Target, an acyl carrier protein from a Gemmatimonadales bacterium: MGDESRISSRVRQLLAQVLDVPPDSIGPGFSADSTGGWTSLNHLMLVSQLESEFEVVFSNQEIGELTSFTAIIEALGRRLDAGT

Starting antibody Fv: VH: DVQLQESGPSLVKPSQTLSLTCSVTGDSITRGLWSWIRKFPGNRLEYMGYVYGNGKTNYNPSLKSRISITRDTSKNQYYLDLNSVTTEDTATYYCANDGSSYWGQGTLVTVSA VL: DIVLTQSPATLSVTPGNSVSLSCRASQSVISELHWYQQKSHESPRLLIKAATTRLSGIPSRFSGSGSGTDFTLSINSVETEDFGMYFCQQDTPNGSTFGGGTKLEIK

Computed backbone of the complex, before any changes:
């Protein structure tokens, strides 16, 4: 509840900024299917900003899967958690 | 119920390396990021840096030549090494979790001849 | 390097009165601004995350507002347990910094 990770908080702010939506509107169900502003151009901008922010490089397959708040958090975990 | 506890020496001589341990219980350091912060005399706080579960680090640029933050996931501990200390490094050192909602008690480290 | 300037440096208040503490950033931090309380001989305690989000267990008399560069922590009807230091923190990819603090003391 009040214990959101800094990774999750940064992803929320990036989504809000790129998609021009309130941060409060971005919850576990937030996805490209639940919003009209997640265009192909905004998707590429979002991926670029995620890679820069977290200093990671996503595969082409991962880029296609980064279409929801939870999918982005999971992909970053695979890059930043122990055992990766 | 997350708990963090700093441990290490309270007195370090100038030019030596300051080494501290943060022991974490109630959460795993394999996920998220884990921080070191210090408070100088006069109530000034400085964010020193953090380490991710995979060992990747991010350091305050002012400390980057002297700082090392590492972790041991099997012990659920992470560490601070600050090289070539001077009296200006005298401070209370804190460790804190991802999200900064839990902090250790803090440990005062004095750098003095 | 993002500098956070807190004002006033010291704020004397009688319990029951309301106060506002200011934090100004040298460049925009959007909403990545956090507020902490630190009492003597204690560790910092996170009060407000992301400019406006009060953590669970924090009394409702604490509230945060602002965005960009100008941020405020408000304490409605100060209680004796509220006296101590208050710090703001920004957390952007270029690095995290703290403000110099405001001391809230009994008048």
């Amino acid at each position: 509840m009040g214990d959101e990770s800094r990774i999750s908080s940064r992803v929320r702010q990036l989504l809000a900024q790129v998609l021009d939506v309130p941060p409060d509107s971005i919850g576990p169900g937030f996805s490209a299917d639940s919003t009209g502003g997640w265009t192909s151009l905004n998707h590429l901008m979002l991926v670029s900003q995620l890679e820069s922010e977290f200093e990671v490089v996503f595969s082409n397959q991962e880029i296609g899967e980064l279409t929801s708040f939870t999918a982005i958090i999971e992909a970053l975990g695979r890059r930043l958690d122990a055992g990766t | 119920d997350v708990q963090l506890q700093e441990s290490g020496p309270s007195l370090v001589k100038p030019s030596q390396t300051l080494s501290l341990t943060c022991s974490v219980t109630g959460d795993s350091i394999t996920r998220g990021l884990w921080s070191w912060i210090r408070k100088f005399p006069g109530n000034r706080l400085e964010y020193m840096g953090y380490v991710y579960g995979n060992g990747k680090t991010n350091y305050n640029p002012s400390l980057k030549s002297r700082i090392s933050i590492t972790r041991d996931t099997s012990k659920n501990q992470y560490y601070l090494d600050l090289n070539s200390v001077t009296t200006e490094d005298t401070a209370t050192y804190y460790c804190a979790n991802d999200g900064s909602s839990y902090w250790g008690q803090g440990t005062l480290v004095t750098v003095s001849a | 390097d993002i500098v956070l300037t807190q004002s006033p440096a010291t704020l004397s208040v009688t319990p029951g009165n309301s106060v506002s503490l200011s934090c100004r950033a040298s460049q925009s931090v959007i909403s990545e601004l956090h507020w902490y309380q630190q009492k003597s001989h204690e560790s910092p305690r996170l009060l407000i995350k992301a400019a406006t989000t009060r953590l669970s267990g924090i009394p409702s008399r604490f509230s945060g507002s602002g965005s960009g560069t100008d941020f405020t922590l408000s304490i409605n009807s100060v209680e004796t347990e509220d006296f101590g230091m208050y710090f703001c923190q920004q957390d952007t990819p270029n690095g995290s910094t703290f403000g110099g603090g405001t001391k809230l003391e009994i008048k």

The site combined the target's charged N-terminal stretch, helical residues including R6, I7, R10 and Q13, the segment from E53 to E55, and the C-terminal region around L80. Antibody residues are marked HC (heavy chain) or LC (light chain) and numbered sequentially along each chain. All structures and binding effects were computed, and experiments would be needed to confirm them. Each mutant was compared with the template, the best design up to that point.

## Mutant 1

HC D98N with LC L55A/D91E made predicted binding much weaker. HC D98 had hydrogen-bonded to the backbone of target R6, LC D91 had formed salt bridges with target R6 and R10, and LC L55 had rested against target G2. The mutant could not be placed reliably. Neutralizing one aspartate and lengthening the other may have disturbed recognition of R6.

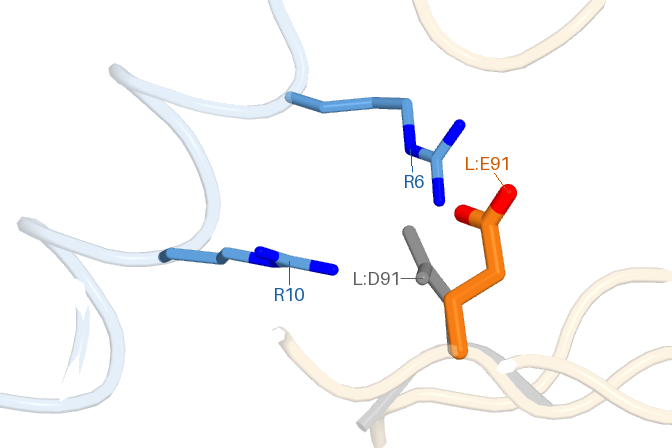
LC D91E overlaid on the template's pose near target R6 and R10, with the old side chain gray, the new one orange and target residues blue. The close-ups each come from a single predicted structure, whose polar contacts are dashed; some don't hold up in repeat predictions, and the text doesn't count them.

## Mutant 2

With HC G99D/Y102E and LC L55A, predicted affinity was essentially unchanged. HC D99 brought a negative charge near target D3, while HC E102 and LC A55 lost their predecessors' contacts with target D3 and G2. These peripheral changes were tolerated together but were not kept.

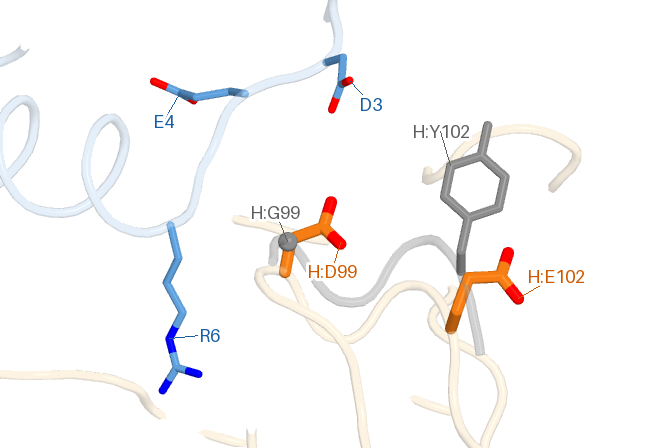
HC G99D/Y102E with target D3, E4 and R6.

## Mutant 3

Computed binding went down sharply for HC R31M/Y50D/D98E, and no dependable pose emerged. HC R31 had lain against target D81, and HC Y50 had grazed target R6 and R10. Glutamate preserved the charge of HC D98 but may have been too long for its backbone hydrogen bond, although the other substitutions could also have been responsible.

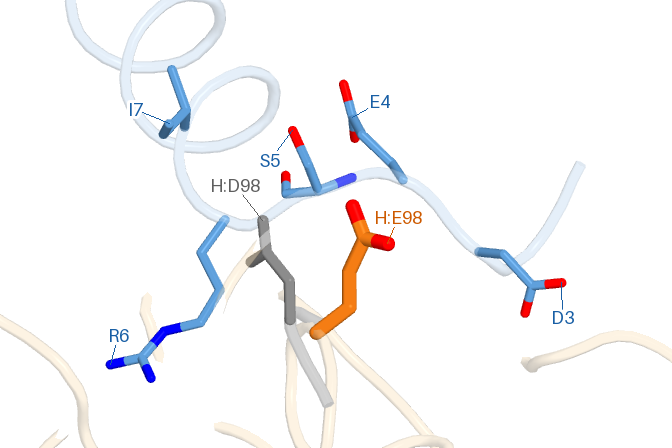
HC D98E overlaid on the template's pose beside target S5, R6 and I7.

## Mutant 4

LC K49Q/T92S/P93L increased predicted affinity. Framework residue LC K49 had only brushed target E4, whereas glutamine hydrogen-bonded to the backbone of target D3 and E4. In CDR-L3, proline had contacted target E53; leucine lay against target R10, Q13 and L14, with a backbone hydrogen bond to Q13. LC S92 remained marginal.

The new contacts apparently outweighed a lost salt bridge between HC K56 and target E55. This mutant became the template.

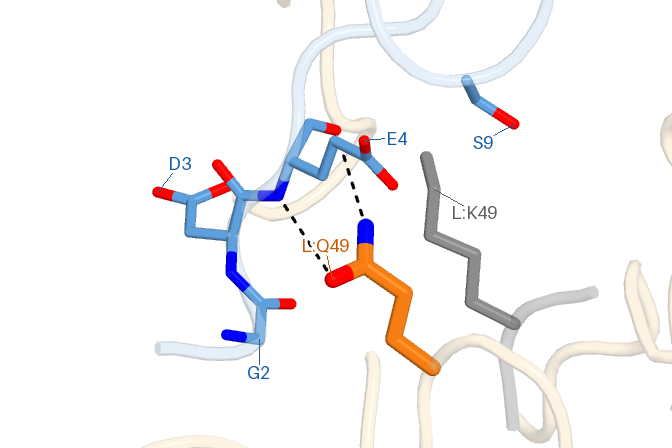
LC K49Q beside target G2, D3 and E4.

## Mutant 5

Predicted binding was greatly reduced by HC G53E alone. This CDR-H2 glycine had shared a backbone hydrogen bond with target L80, and the mutant had no convincing pose. Such a close approach probably left little room for a side chain, particularly an acidic one near target D81.

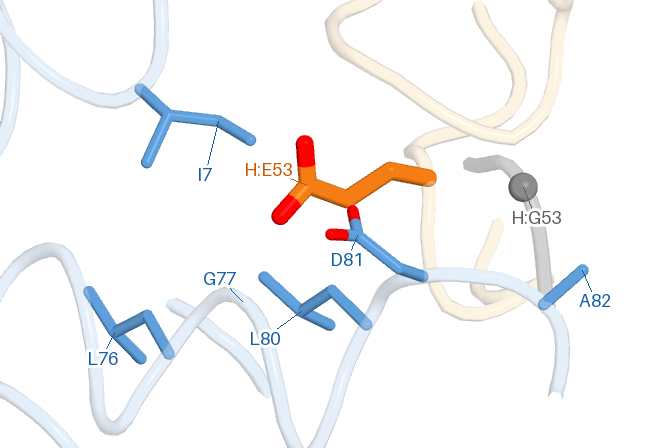
HC G53E overlaid on the template's pose near target L80, D81 and A82.

## Mutant 6

HC G99S gave stronger predicted binding. Glycine had scarcely reached target E4, while serine packed against target D3 and hydrogen-bonded to it. A small, neutral hydroxyl group plausibly suited this acidic patch better than the aspartate in mutant 2. The substitution was carried forward.

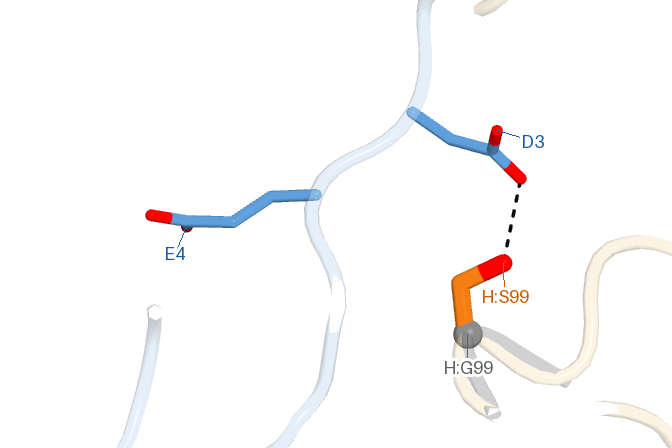
HC G99S with target D3 and E4.

## Mutant 7

LC I30V left predicted affinity about the same. The shorter side chain loosened contact with target P23, suggesting that this packing contributed little. The template retained isoleucine.

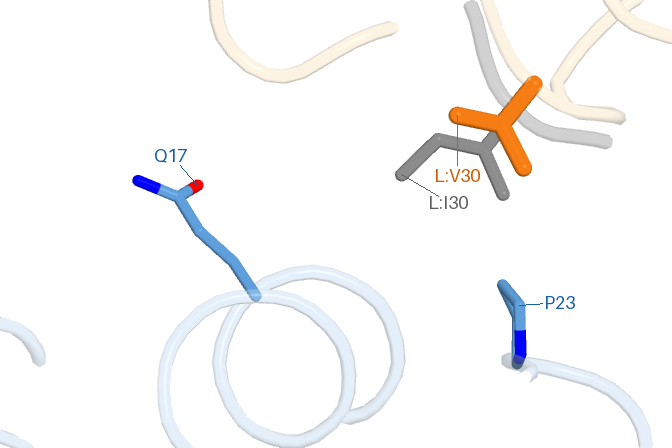
LC I30V near target Q17 and P23.

## Mutant 8

Computed binding hardly moved with HC S35N. Asparagine hydrogen-bonded to target R6, which serine had only skimmed, and HC G32 gained a backbone hydrogen bond to target D81. The contacts did not explain the lack of benefit, and serine stayed.

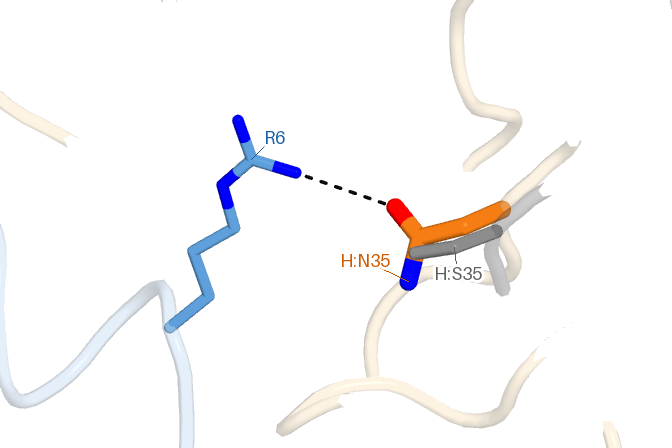
HC S35N beside target R6.

## Mutant 9

For HC S35G/D98P with LC D91E, predicted affinity was far lower. All the replaced residues had been near target R6, and the mutant's placement was uncertain. Proline removed the hydrogen-bonding carboxylate at HC 98, while glutamate may have misplaced the one at LC 91. Their effects could not be separated.

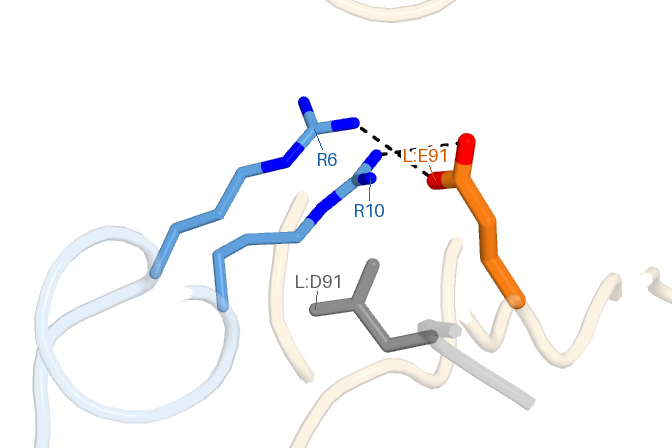
LC D91E with target R6 and R10.

## Mutant 10

HC Y52I with LC D91W/S92T greatly weakened predicted binding, leaving no reliable pose. HC Y52 had covered the hydrophobic target residues I7 and L80, while LC S92 had been peripheral. Isoleucine offered less surface than tyrosine, and tryptophan could not reproduce the LC D91 salt bridge to target R6. Either loss might have mattered.

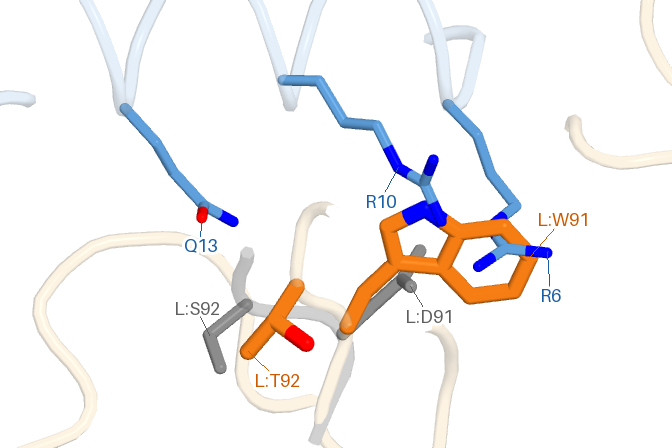
LC D91W/S92T overlaid on the template's pose near target R6, R10 and Q13.

## Mutant 11

Predicted affinity decreased steeply with HC D98F and LC L55V/S92Y, and the complex could not be modelled with confidence. The LC positions had made only glancing contacts with target D3 and Q13. Suspicion therefore fell on HC F98, whose bulky ring could not replace aspartate's hydrogen bond, though this substitution was not tested alone.

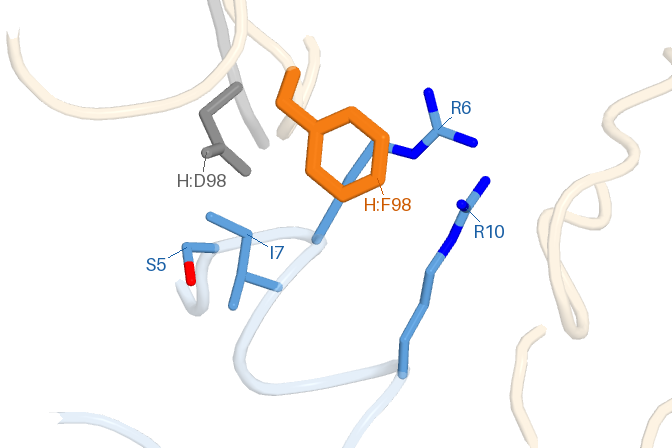
HC D98F overlaid on the template's pose near target S5, R6 and I7.

## Mutant 12

HC G53V sent computed binding far down, with no trustworthy pose. Glycine had sat lightly against target L80, D81 and A82. Since neutral valine fared as poorly as glutamate, crowding or a need for glycine's backbone flexibility seemed likelier than charge repulsion.

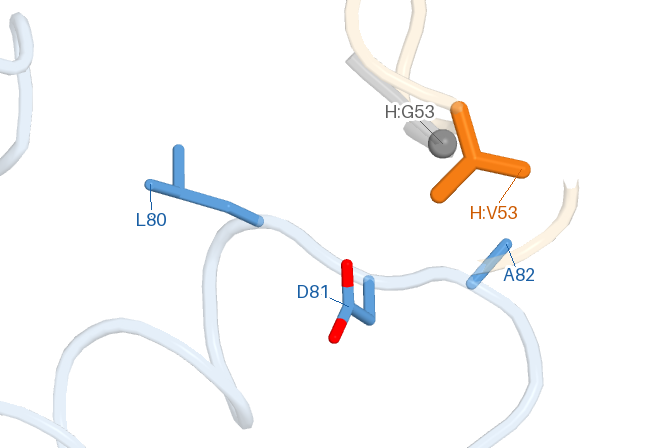
HC G53V with target L80, D81 and A82.

## Mutant 13

With LC L93I, predicted binding was weaker. Isoleucine kept leucine's contacts with target L14 and E53 but lost those with R10 and Q13, including the backbone hydrogen bond. LC D91 also stopped packing against target R6. The side chains are equal in size, so branching nearer the backbone probably spoiled the fit. Leucine was retained.

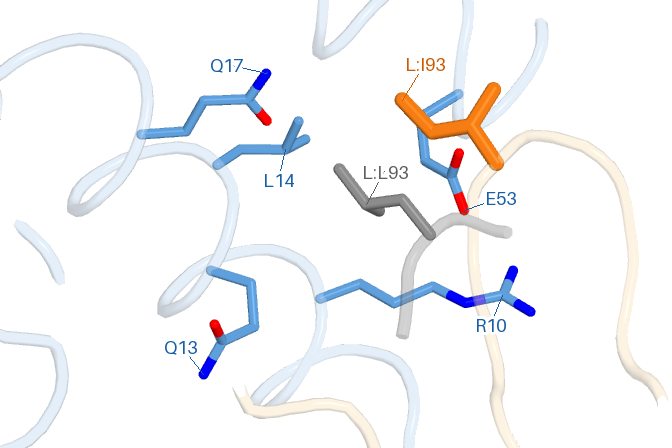
LC L93I among target R10, Q13, L14 and E53.

## Mutant 14

HC G32T made no appreciable difference to predicted affinity. Like glycine, threonine only grazed target I7 and D81, although HC D98 gained a hydrogen bond to target S5. This position evidently had room for a side chain, but the substitution was not adopted.

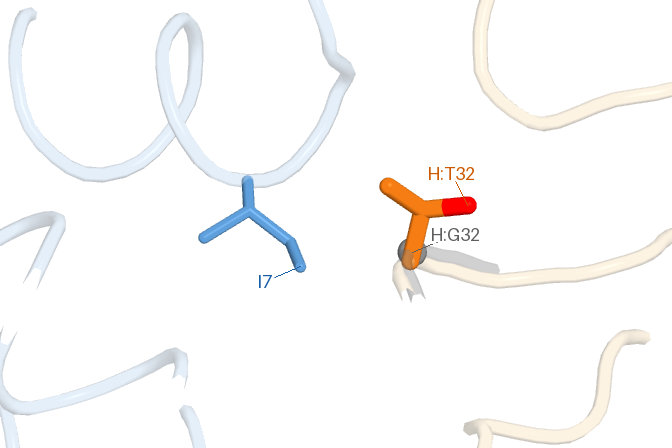
HC G32T beside target I7.

## Mutant 15

Predicted binding was much weaker for HC T30Y/G53R/D98T, which had no well-defined pose. HC T30 had packed against target A82 and shared a backbone hydrogen bond with it. The mutant also replaced the glycine beside target L80 and the aspartate bonded to target R6. Given mutants 5 and 12, HC G53R alone might have accounted for the loss.

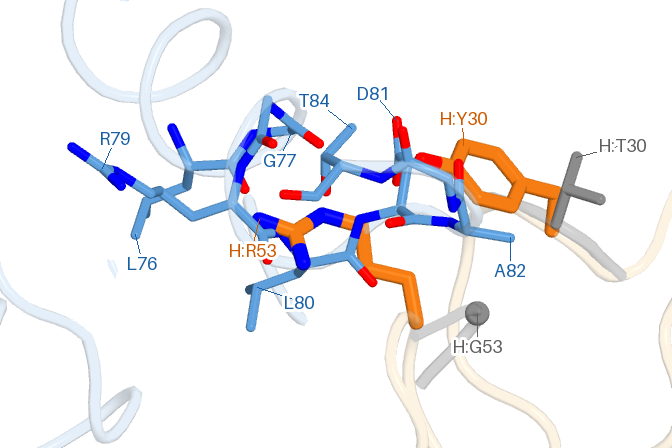
HC T30Y/G53R overlaid on the template's pose near target L80, D81 and A82.

## Mutant 16

HC L33I/S101K with LC L55S improved predicted binding. HC I33 extended leucine's packing on target R6 to include I7. HC K101 replaced serine's hydrogen bond to target D3 with a salt bridge, and LC S55 turned a faint contact with D3 into a hydrogen bond.

Elsewhere, LC S56 gained a hydrogen bond to target D3 as HC S99 lost its own. HC S35 bonded to target R6, and the salt bridge between HC K56 and target E55 returned. Surrounding D3 with a positive charge and hydroxyl groups plausibly helped, but no substitution could be credited individually. This became the template.

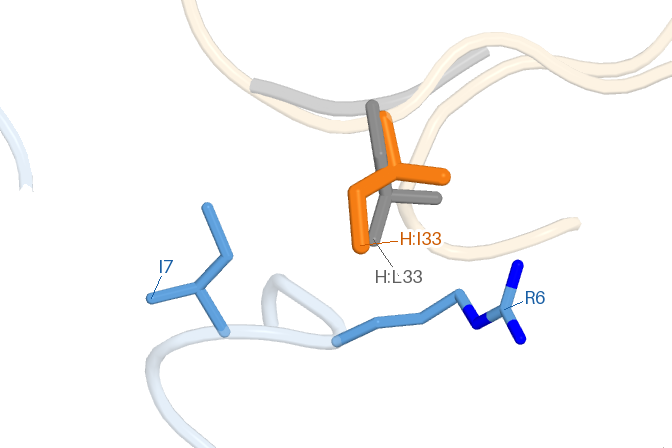
HC L33I against target R6 and I7.

## Mutant 17

HC S99R with LC I30P/S92D lowered predicted affinity greatly. Arginine gave up serine's contact with target D3, instead packing along target E4, S5 and R6 and bonding to the E4 backbone. LC P30 lost light contacts with target Q13 and Q17, and LC D92 placed a negative charge near target E53.

Hydrogen bonds from HC S35, LC Q49 and LC S55 to the target also disappeared. Repulsion and a disturbed polar network probably outweighed the added packing, and the template stayed unchanged.

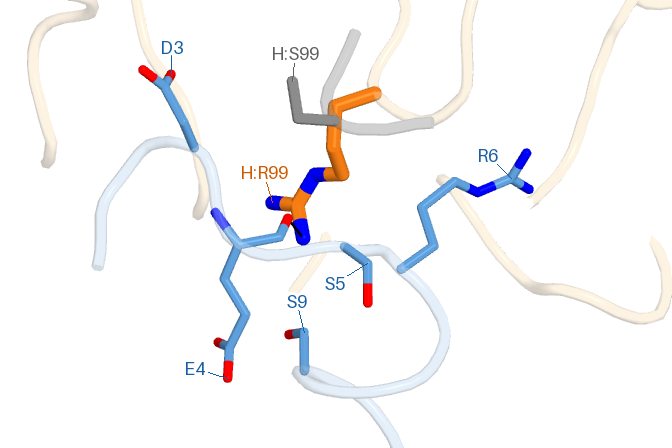
HC S99R beside target D3, E4, S5 and R6.

## What the predictions favored

Mutant 16 was the best design overall, with a confidently modelled interface and much higher predicted affinity than the start. It carried HC L33I/G99S/S101K and LC K49Q/L55S/T92S/P93L.

Final sequence: VH: DVQLQESGPSLVKPSQTLSLTCSVTGDSITRGIWSWIRKFPGNRLEYMGYVYGNGKTNYNPSLKSRISITRDTSKNQYYLDLNSVTTEDTATYYCANDSSKYWGQGTLVTVSA VL: DIVLTQSPATLSVTPGNSVSLSCRASQSVISELHWYQQKSHESPRLLIQAATTRSSGIPSRFSGSGSGTDFTLSINSVETEDFGMYFCQQDSLNGSTFGGGTKLEIK

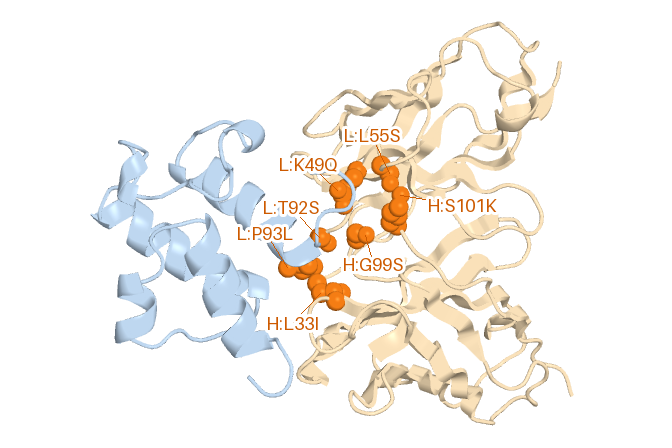
The final complex, with the target pale blue, the antibody pale orange and side chains differing from the start as orange spheres.

The predictions favored keeping short acidic side chains at HC 98 and LC 91 around target R6, supported by hydrogen bonds from HC S35 and Y47. Every mutant altering either aspartate had far weaker predicted binding, though each carried other substitutions too. The target's acidic N-terminus was best met by neutral polar residues, HC S99 and LC Q49, S55 and S56, together with the positive HC K101.

Hydrophobic contact came from HC I33 and Y52 around target I7 and L80, and from LC L93, which finally lay against target R10 and F54. HC T30, G53 and N54 held the backbone of the target's C-terminal region, while HC K56 paired with target E55.

The clearest things to avoid were a side chain at HC 53 and isoleucine in place of leucine at LC 93. More tentatively, the predictions disfavored a large residue at HC 99 and added negative charge near target E53.